Side-chain swaps in a nanobody against an anti-sigma factor antagonist

The target is an anti-sigma factor antagonist from Cyanophyceae.

Target sequence: MSINVKLLELSGILDGVRGNELRREVSDILANGADILLLDMKEVKFIDSSGLGALVSAMQMARNANTKLFVCSISDQVRMLFELTKMDRIFQTFADQDEFNRQVLATQ

Starting nanobody, numbered sequentially along its chain: QVQLQESGGGLVQAGGSLRLSCTTSGFTSSIRSVSWFRQAPGEEREFVGAIRRIGGTTYYADSVKGRFTISRDNAKNTFYLQMNSLKTEDTAVYYCAALARIGDYPGGRLGYYYWGQGTQVTVSS

Predicted starting complex, target first:
């Protein structure tokens, strides 16, 4: 049995402009249907408060669509930000795509 | 879009060997990695191993390390799971899955996981 898993590999600086792009991209992905959406942040160099807000918006949109949203490959800087803002309680994170595959795709 | 088909399953005695194939078709150049999973009756699906398309780096579950090997043949668009020293606990339906890039967004790249239909492996004592 297959499940609908979408992966969005983010890059660059996640600021207000990129955050708005992220909201639109997530909305498009969810409109086309998904059981799981994985956000890969390997190439994300920096995130500001507007970018963090966009990530929270993405989580809310996924919840409303009954899509499970996961995050992987966050930098040490982003991890510190998640811990300071308690986003580690909101987002389930994995070290990389390979860990996601082993732990999430295996149990579906 | 990418299509996957597993083959090579069958009945084999414990201690024996079997090679599974995952033949890919369609937009195969979009494939970034291939993973193998298995599921026994009444069990949750279990990760077996994976290979990245570029660089060929492989990963294996602890339960199969040293016994299973993943490889590929680019000319045939086929990925292999070589299973040696098989145990009755290896009995399962084996699936391959491919992560493929299907598009781009201004701030990111969109990927999708494609699944095969599975092939049965039965290891008798």
């Amino acid at each position: 049995m297959s499940i609908n898993v979408k992966l969005l590999e983010l890059s660059g600086i996640l600021d207000g402009v990129r955050g708005n792009e992220l909201r639109r991209e997530v909305s498009d992905i969810l409109a086309n249907g998904a059981d799981i959406l994985l956000l890969d942040m390997k190439e994300v160099k920096f995130i500001d408060s507007s970018g963090l807000g966009a990530l929270v918006s993405a989580m809310q949109m996924a919840r409303n669509a009954n899509t499970k949203l996961f995050v992987c490959s966050i930098s040490d800087q982003v991890r510190m930000l998640f811990e300071l803002t308690k986003m580690d309680r909101i987002f389930q994170t994995f070290a990389d795509q390979d860990e996601f595959n082993r732990q999430v795709l295996a149990t579906q | 879009q990418v299509q996957l088909q597993e083959s090579g399953g069958g009945l084999v005695q414990a201690g024996g060997s079997l090679r599974l194939s995952c033949t890919t078709s369609g937009f195969t150049s979009s494939i970034r990695s291939v993973s193998w999973f298995r599921q026994a009756p009444g069990e949750e699906r279990e990760f077996v191993g994976a290979i990245r398309r570029i660089g060929g780096t492989t990963y294996y579950a602890d339960s199969v390390k040293g016994r299973f090997t993943i490889s590929r043949d680019n000319a045939k668009n086929t990925f292999y799971l070589q299973m040696n020293s098989l145990k009755t606990e290896d009995t399962a339906v084996y699936y391959c899955a491919a992560l493929a890039r299907i598009g781009d967004y201004p701030g990111g790249r969109l990927g999708y996981y494609y699944w095969g239909q599975g092939t049965q492996v039965t290891v008798s004592s």

Every structure and binding effect described here comes from computation, and none has been measured.

1. Problem: What does Y113L, in the binder's CDR3 loop, do to the starting design? Solution: Predicted binding is reduced, so the start remains the baseline, the design to beat. Y113 pairs its backbone with target V5, rests against V5, F100, N101 and L105, and hydrogen-bonds to N101. The leucine variant cannot be placed reliably on the target. Leucine is hydrophobic but has no ring or hydroxyl, which suggests that this site needs more than a greasy side chain.

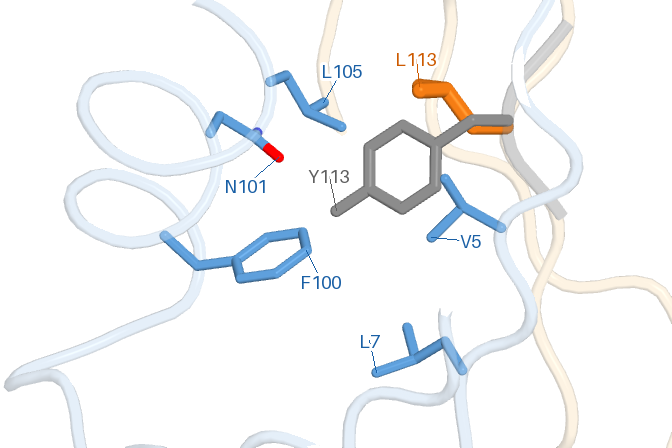
Y113L, with the old side chain in gray, the new one in orange, and target V5, L7, F100, N101 and L105 in blue. These views use one predicted model apiece and draw its polar contacts as dashes; a bond that most other predictions lack is treated as absent in the text.

2. Problem: How does R109K, which keeps a positive charge in CDR3, compare? Solution: Predicted binding is stronger, and the swap joins the baseline. Both residues form a backbone hydrogen bond with target E9, but only arginine adds a salt bridge to it. Binder Y59 also loses its hold on target D98, and binder Y113 its packing against target N101. These losses do not explain the gain.

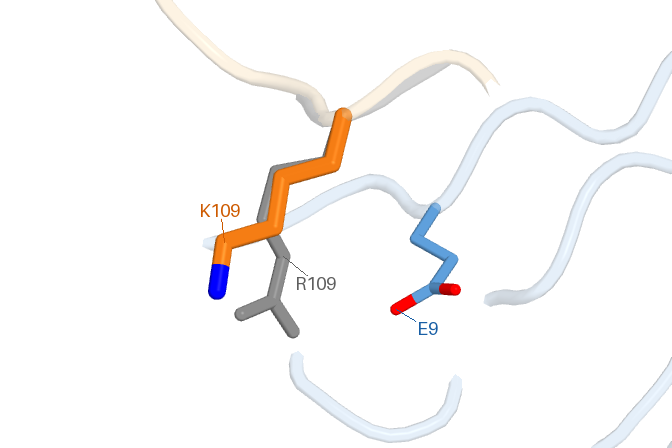
R109K beside target E9.

3. Problem: What happens when G111Y replaces a CDR3 glycine with an aromatic residue? Solution: The swap is predicted to be helpful and is carried forward. The backbone hydrogen bond to target L7 stays, and the new ring lies against L7 and E9. Elsewhere, binder R32 gains a hydrogen bond to target Q97, and binder L110 meets target L8. Alternate side chains of a strand face the same way, so one tyrosine can cover both L7 and E9, a likely source of the benefit.

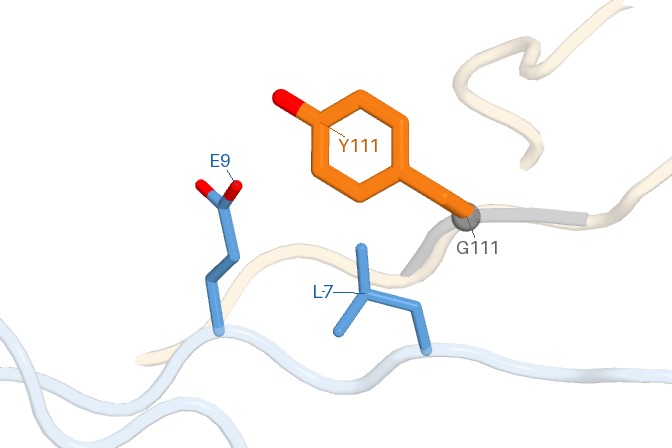
G111Y with target L7 and E9.

4. Problem: How does the new baseline respond to Y105V, earlier in CDR3? Solution: Predicted binding is much weaker, and the swap is dropped. Y105 spans target L8 on a strand and E25 and I29 on a helix, while hydrogen-bonding to D28. Valine retains only E25, probably because it is too short to bridge the patch. New contacts from binder R45, I102 and P106 to target Q108, K6 and E21, respectively, do not compensate.

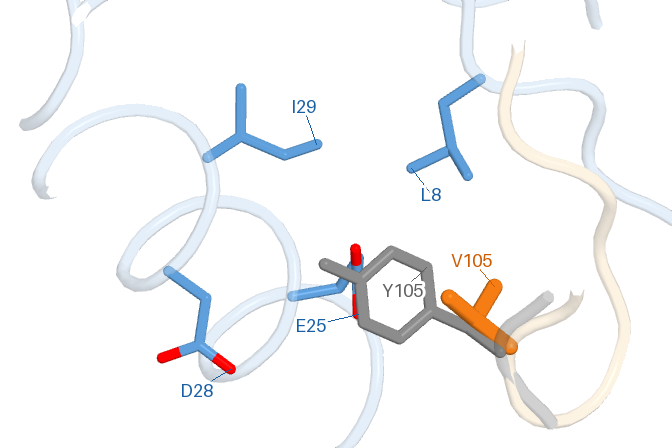
Y105V among target L8, E25, D28 and I29.

5. Problem: What follows from the CDR3 pair Y105H+Y112P? Solution: It is predicted to be very harmful, and the baseline stands. Binder Y105 normally bridges the target's strand and helix, and binder Y112 leans on target N4 and K6. The variant has no dependable bound structure. Proline may distort the backbone between binder Y111 and Y113, both of which pair with the target strand, but either swap could be responsible.

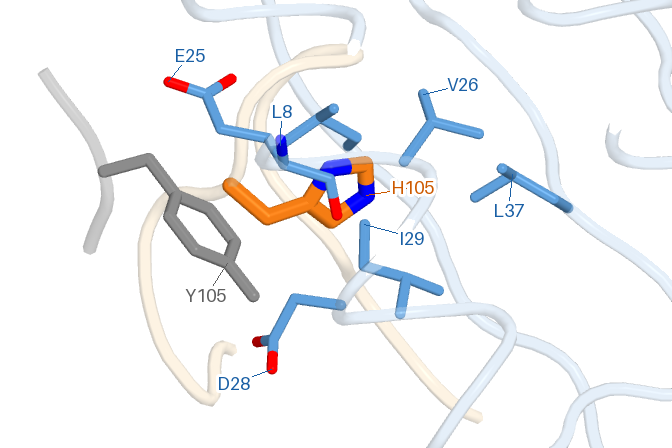
Y105H, with the variant laid onto the earlier design's pose, near target L8, E25, V26, D28, I29 and L37.

6. Problem: How does Y59F+Y112E, with one swap in CDR2 and one in CDR3, fare? Solution: Predicted binding is improved, and both swaps enter the baseline. Binder Y59 rests on target R102, whereas F59 only grazes D98. Binder E112 gives up tyrosine's contact with target N4 but keeps K6, which binder I102 and L110 now also touch. A negative side chain plausibly suits that lysine, although no salt bridge appears and neither swap is tested alone.

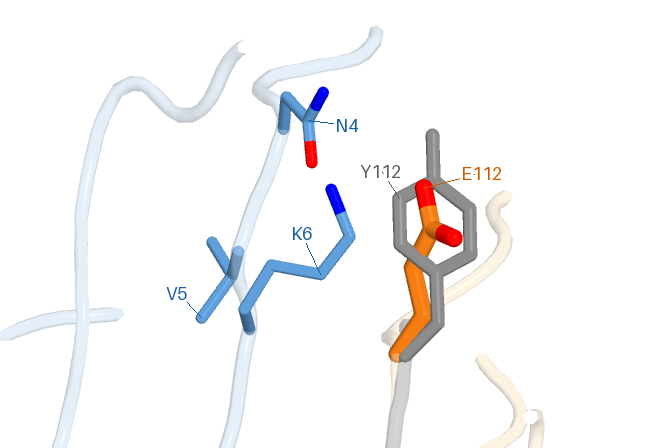
Y112E beside target N4, V5 and K6.

7. Problem: What does L99F+L110I do by exchanging two CDR3 leucines for other hydrophobic residues? Solution: Predicted binding is sharply reduced, so both leucines stay. Binder L99 sits against target L7, and binder L110 against target K6, L8 and I29. The variant's placement is too uncertain to assign contacts. Phenylalanine's bulk or isoleucine's branch near the backbone might fit poorly, but this round cannot separate them.

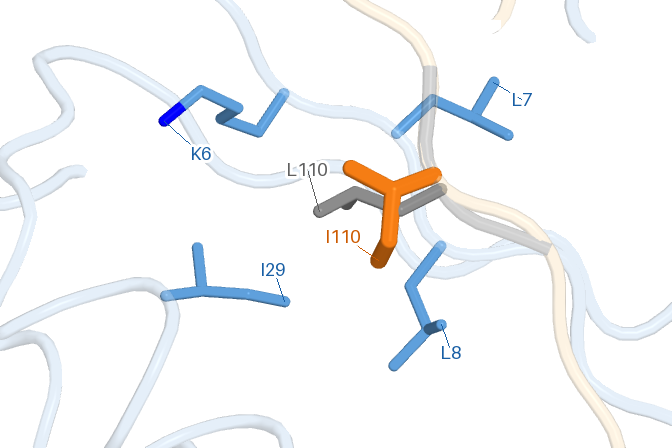
L110I with target K6, L7, L8 and I29.

8. Problem: What if Y105R+G107D brings opposite charges into CDR3? Solution: The pair is predicted to be very harmful and is set aside. In the baseline, Y105 covers target L8, E25 and I29, while the backbone of G107 hydrogen-bonds with target S11. No trustworthy arrangement emerges after the swaps. Arginine may be a poor substitute for the ring, or the loop may need glycine's flexibility to approach S11.

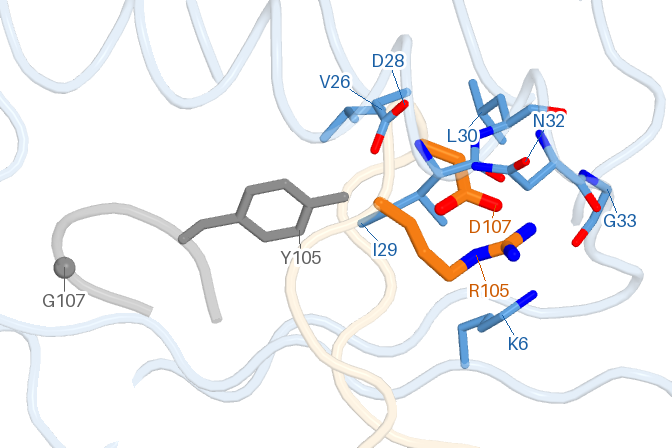
Y105R+G107D, laid onto the earlier design's pose, with target residues including K6, V26, D28 and I29.

9. Problem: Where does Y105H+K109Q, also within CDR3, rank? Solution: Predicted binding is far weaker, leaving the baseline as it is. Q109 preserves lysine's backbone bond with target E9. H105 touches and hydrogen-bonds to target E25 but lacks tyrosine's contacts with L8, D28 and I29, and binder L110 parts from target K6. The losses point toward the smaller, more polar histidine, though removing the charge at 109 may contribute.

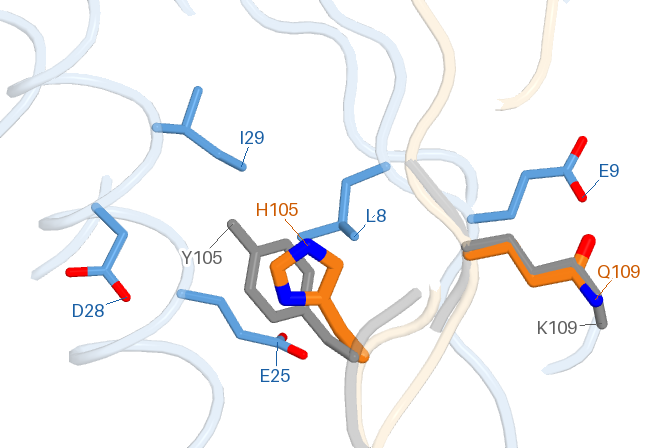
Y105H+K109Q with target L8, E9, E25, D28 and I29.

10. Problem: What is the effect of L110M, an unbranched hydrophobic replacement in CDR3? Solution: Predicted binding is reduced, and leucine is kept. Methionine holds target L8 and I29 but loses K6. Binder Y105 also lets go of target D28 and I29, while binder E112 gains a salt bridge with target K6. The more flexible methionine may cost more to hold in place, but these mixed changes do not establish a cause.

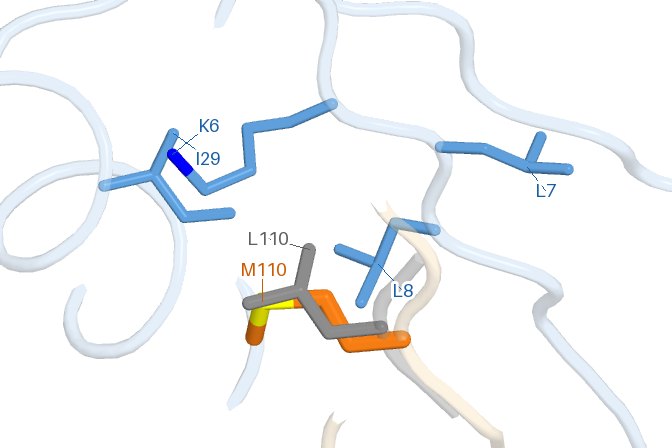
L110M among target K6, L7, L8 and I29.

11. Problem: How do the charged CDR3 swaps P106E+Y113R perform? Solution: They are predicted to be strongly harmful, and neither is retained. The backbone of P106 hydrogen-bonds to target R18, whereas E106 lies against target E21, bringing negative charges together. R113 keeps the backbone bond to target V5, the hydrogen bond to N101 and the contact with L105, but loses tyrosine's packing against V5. Repulsion and poorer packing could both play a part.

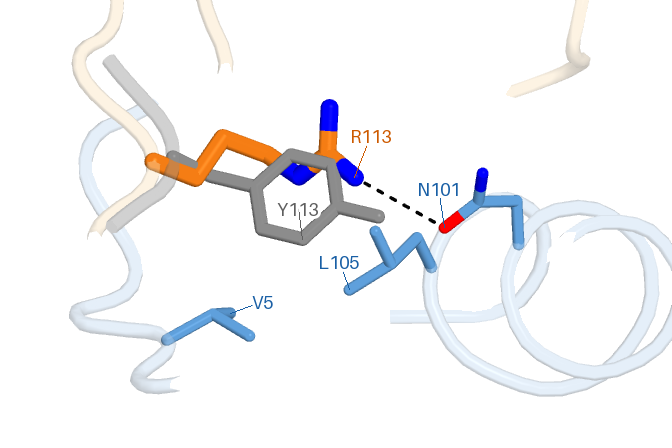
Y113R with target V5, N101 and L105.

12. Problem: What does E112W do by trading a CDR3 acid for a large ring? Solution: Predicted binding is much weaker, so glutamate stays. Tryptophan touches target N4 as well as K6, while binder I102 and L110 both lose K6. This resembles the pattern with tyrosine before round 6. A reasonable inference is that an acid suits the lysine and leaves it accessible to other binder residues, whereas a bulky ring does not.

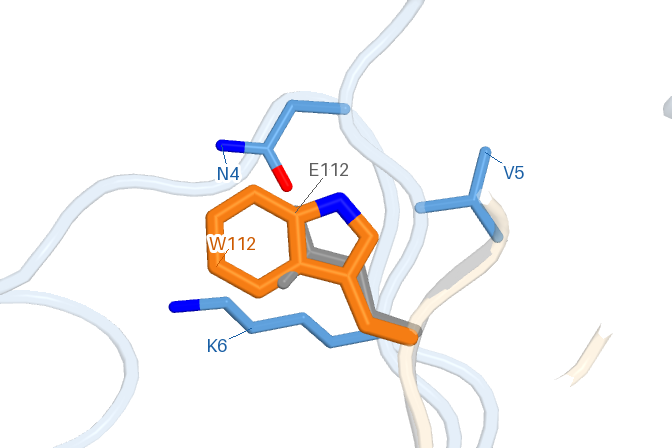
E112W beside target N4, V5 and K6.

13. Problem: How does Y105S, which keeps a hydroxyl but removes the ring, compare? Solution: It is predicted to be harmful and is not adopted. Serine touches and hydrogen-bonds to target E25, but tyrosine's contacts with L8, D28 and I29 disappear, as does the one between binder L110 and target K6. A hydroxyl so close to the backbone apparently cannot replace the ring's reach and surface.

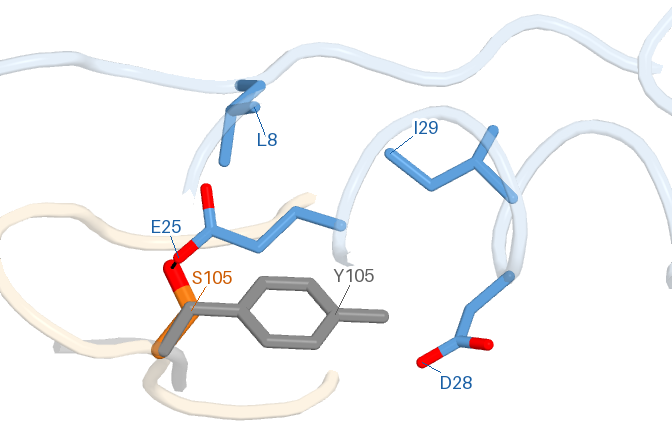
Y105S with target L8, E25, D28 and I29.

14. Problem: What happens when Y105V+L110G shortens two CDR3 residues at once? Solution: Predicted binding is greatly reduced, and the baseline holds. Binder Y105 and L110 both contact target L8 and I29, so the swaps probably uncover that hydrophobic patch, although the variant cannot be positioned with confidence. Y105V alone is already very harmful in the round 4 prediction, so glycine's share is unknown.

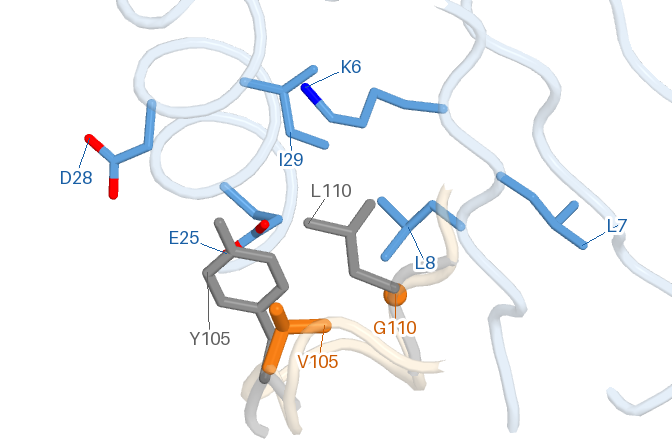
Y105V+L110G with target K6, L7, L8, E25, D28 and I29.

15. Problem: What comes of Y105D, which puts a short acid in CDR3? Solution: Predicted binding is weaker, and tyrosine remains. Aspartate loses target L8, D28 and I29 and touches only E25, which shares its negative charge. Repulsion may contribute, but neutral valine and serine also fall short here, so lost coverage is the more general explanation.

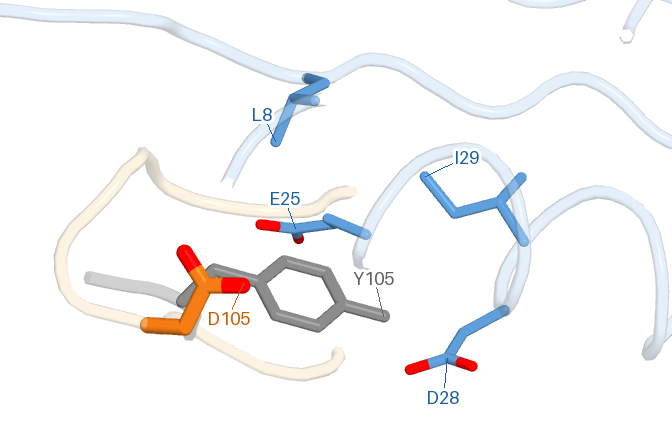
Y105D near target L8, E25, D28 and I29.

16. Problem: How does the design respond to G108F, which adds a ring to CDR3? Solution: Predicted binding is essentially unchanged, and the baseline keeps glycine. G108 only brushes target L8, E9, S11 and R18, whereas phenylalanine settles against L8, L10, E21 and L22. Meanwhile, binder Y105 loses target D28 and I29, and binder L110 loses target K6. The new, largely hydrophobic packing seems to offset what the neighbors give up.

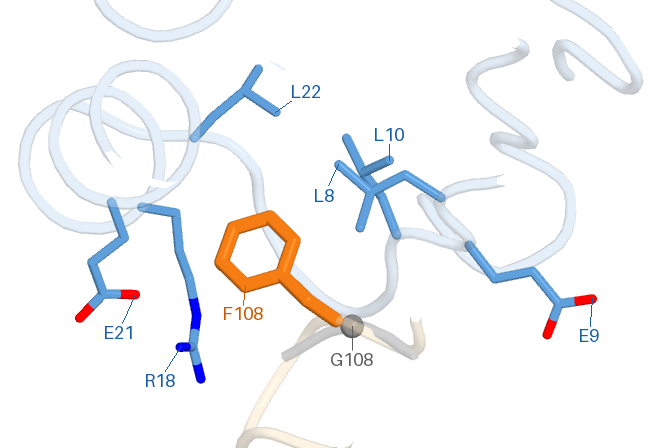
G108F among target L8, E9, L10, R18, E21 and L22.

17. Problem: What does the aromatic CDR3 swap L110Y do? Solution: It is predicted to be harmless but brings no clear gain, so leucine stays. Tyrosine keeps target K6 and I29 and loses L8. Binder Y111 gains a hydrogen bond to target E9, and binder E112 a salt bridge with target K6, while binder I102 loses K6. These changes appear to balance, suggesting that the position has room for a ring.

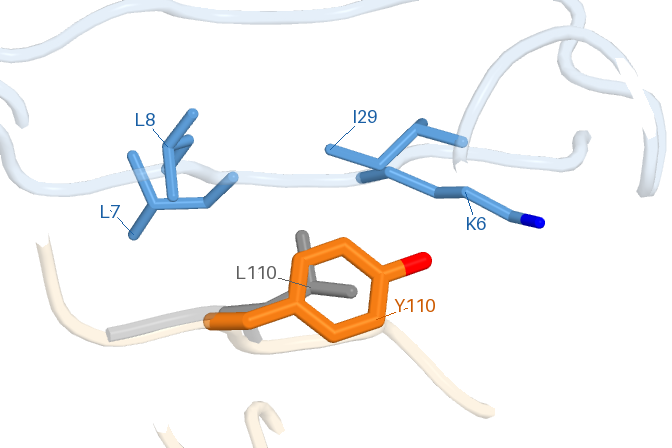
L110Y with target K6, L7, L8 and I29.

The best design overall is the baseline from round 6, Y59F+R109K+G111Y+Y112E. Its predicted binding is far stronger than that of the start, and its interface is modelled with moderate confidence.

Final sequence: QVQLQESGGGLVQAGGSLRLSCTTSGFTSSIRSVSWFRQAPGEEREFVGAIRRIGGTTFYADSVKGRFTISRDNAKNTFYLQMNSLKTEDTAVYYCAALARIGDYPGGKLYEYYWGQGTQVTVSS

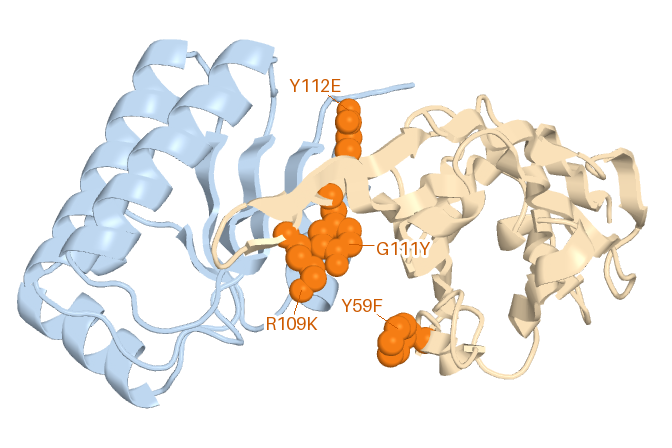
The whole final complex, with the target in pale blue, the binder in pale orange, and side chains that differ from the start as orange spheres.

The predictions favor a binder whose CDR3 runs along the target's strand, with binder positions 107, 109, 111 and 113 making backbone hydrogen bonds to target S11, E9, L7 and V5. Along this stretch they prefer lysine to arginine at 109, tyrosine at 111 over target L7 and E9, and tyrosine at 113 against target V5, N101 and L105. At 112 they strongly prefer glutamate to tryptophan beside target K6. Binder F59 is favored only as part of a pair with E112.

Between the target's strand and helix, the predictions favor tyrosine at binder 105, which can cover target L8 and I29 while reaching E25 and D28, supported by leucine or tyrosine at binder 110. Binder framework residues F37, R45 and F47 add contacts around target R102, L105 and A106, though no swap tests them.

The changes predicted to be worth avoiding are small side chains at binder 105, methionine at 110, tryptophan at 112 and leucine at 113. Proline at 112 and an acid at 106 facing target E21 are also suspect, on the weaker evidence of paired swaps. Added packing, as with phenylalanine at 108, may bring no predicted gain if neighboring residues lose their own contacts.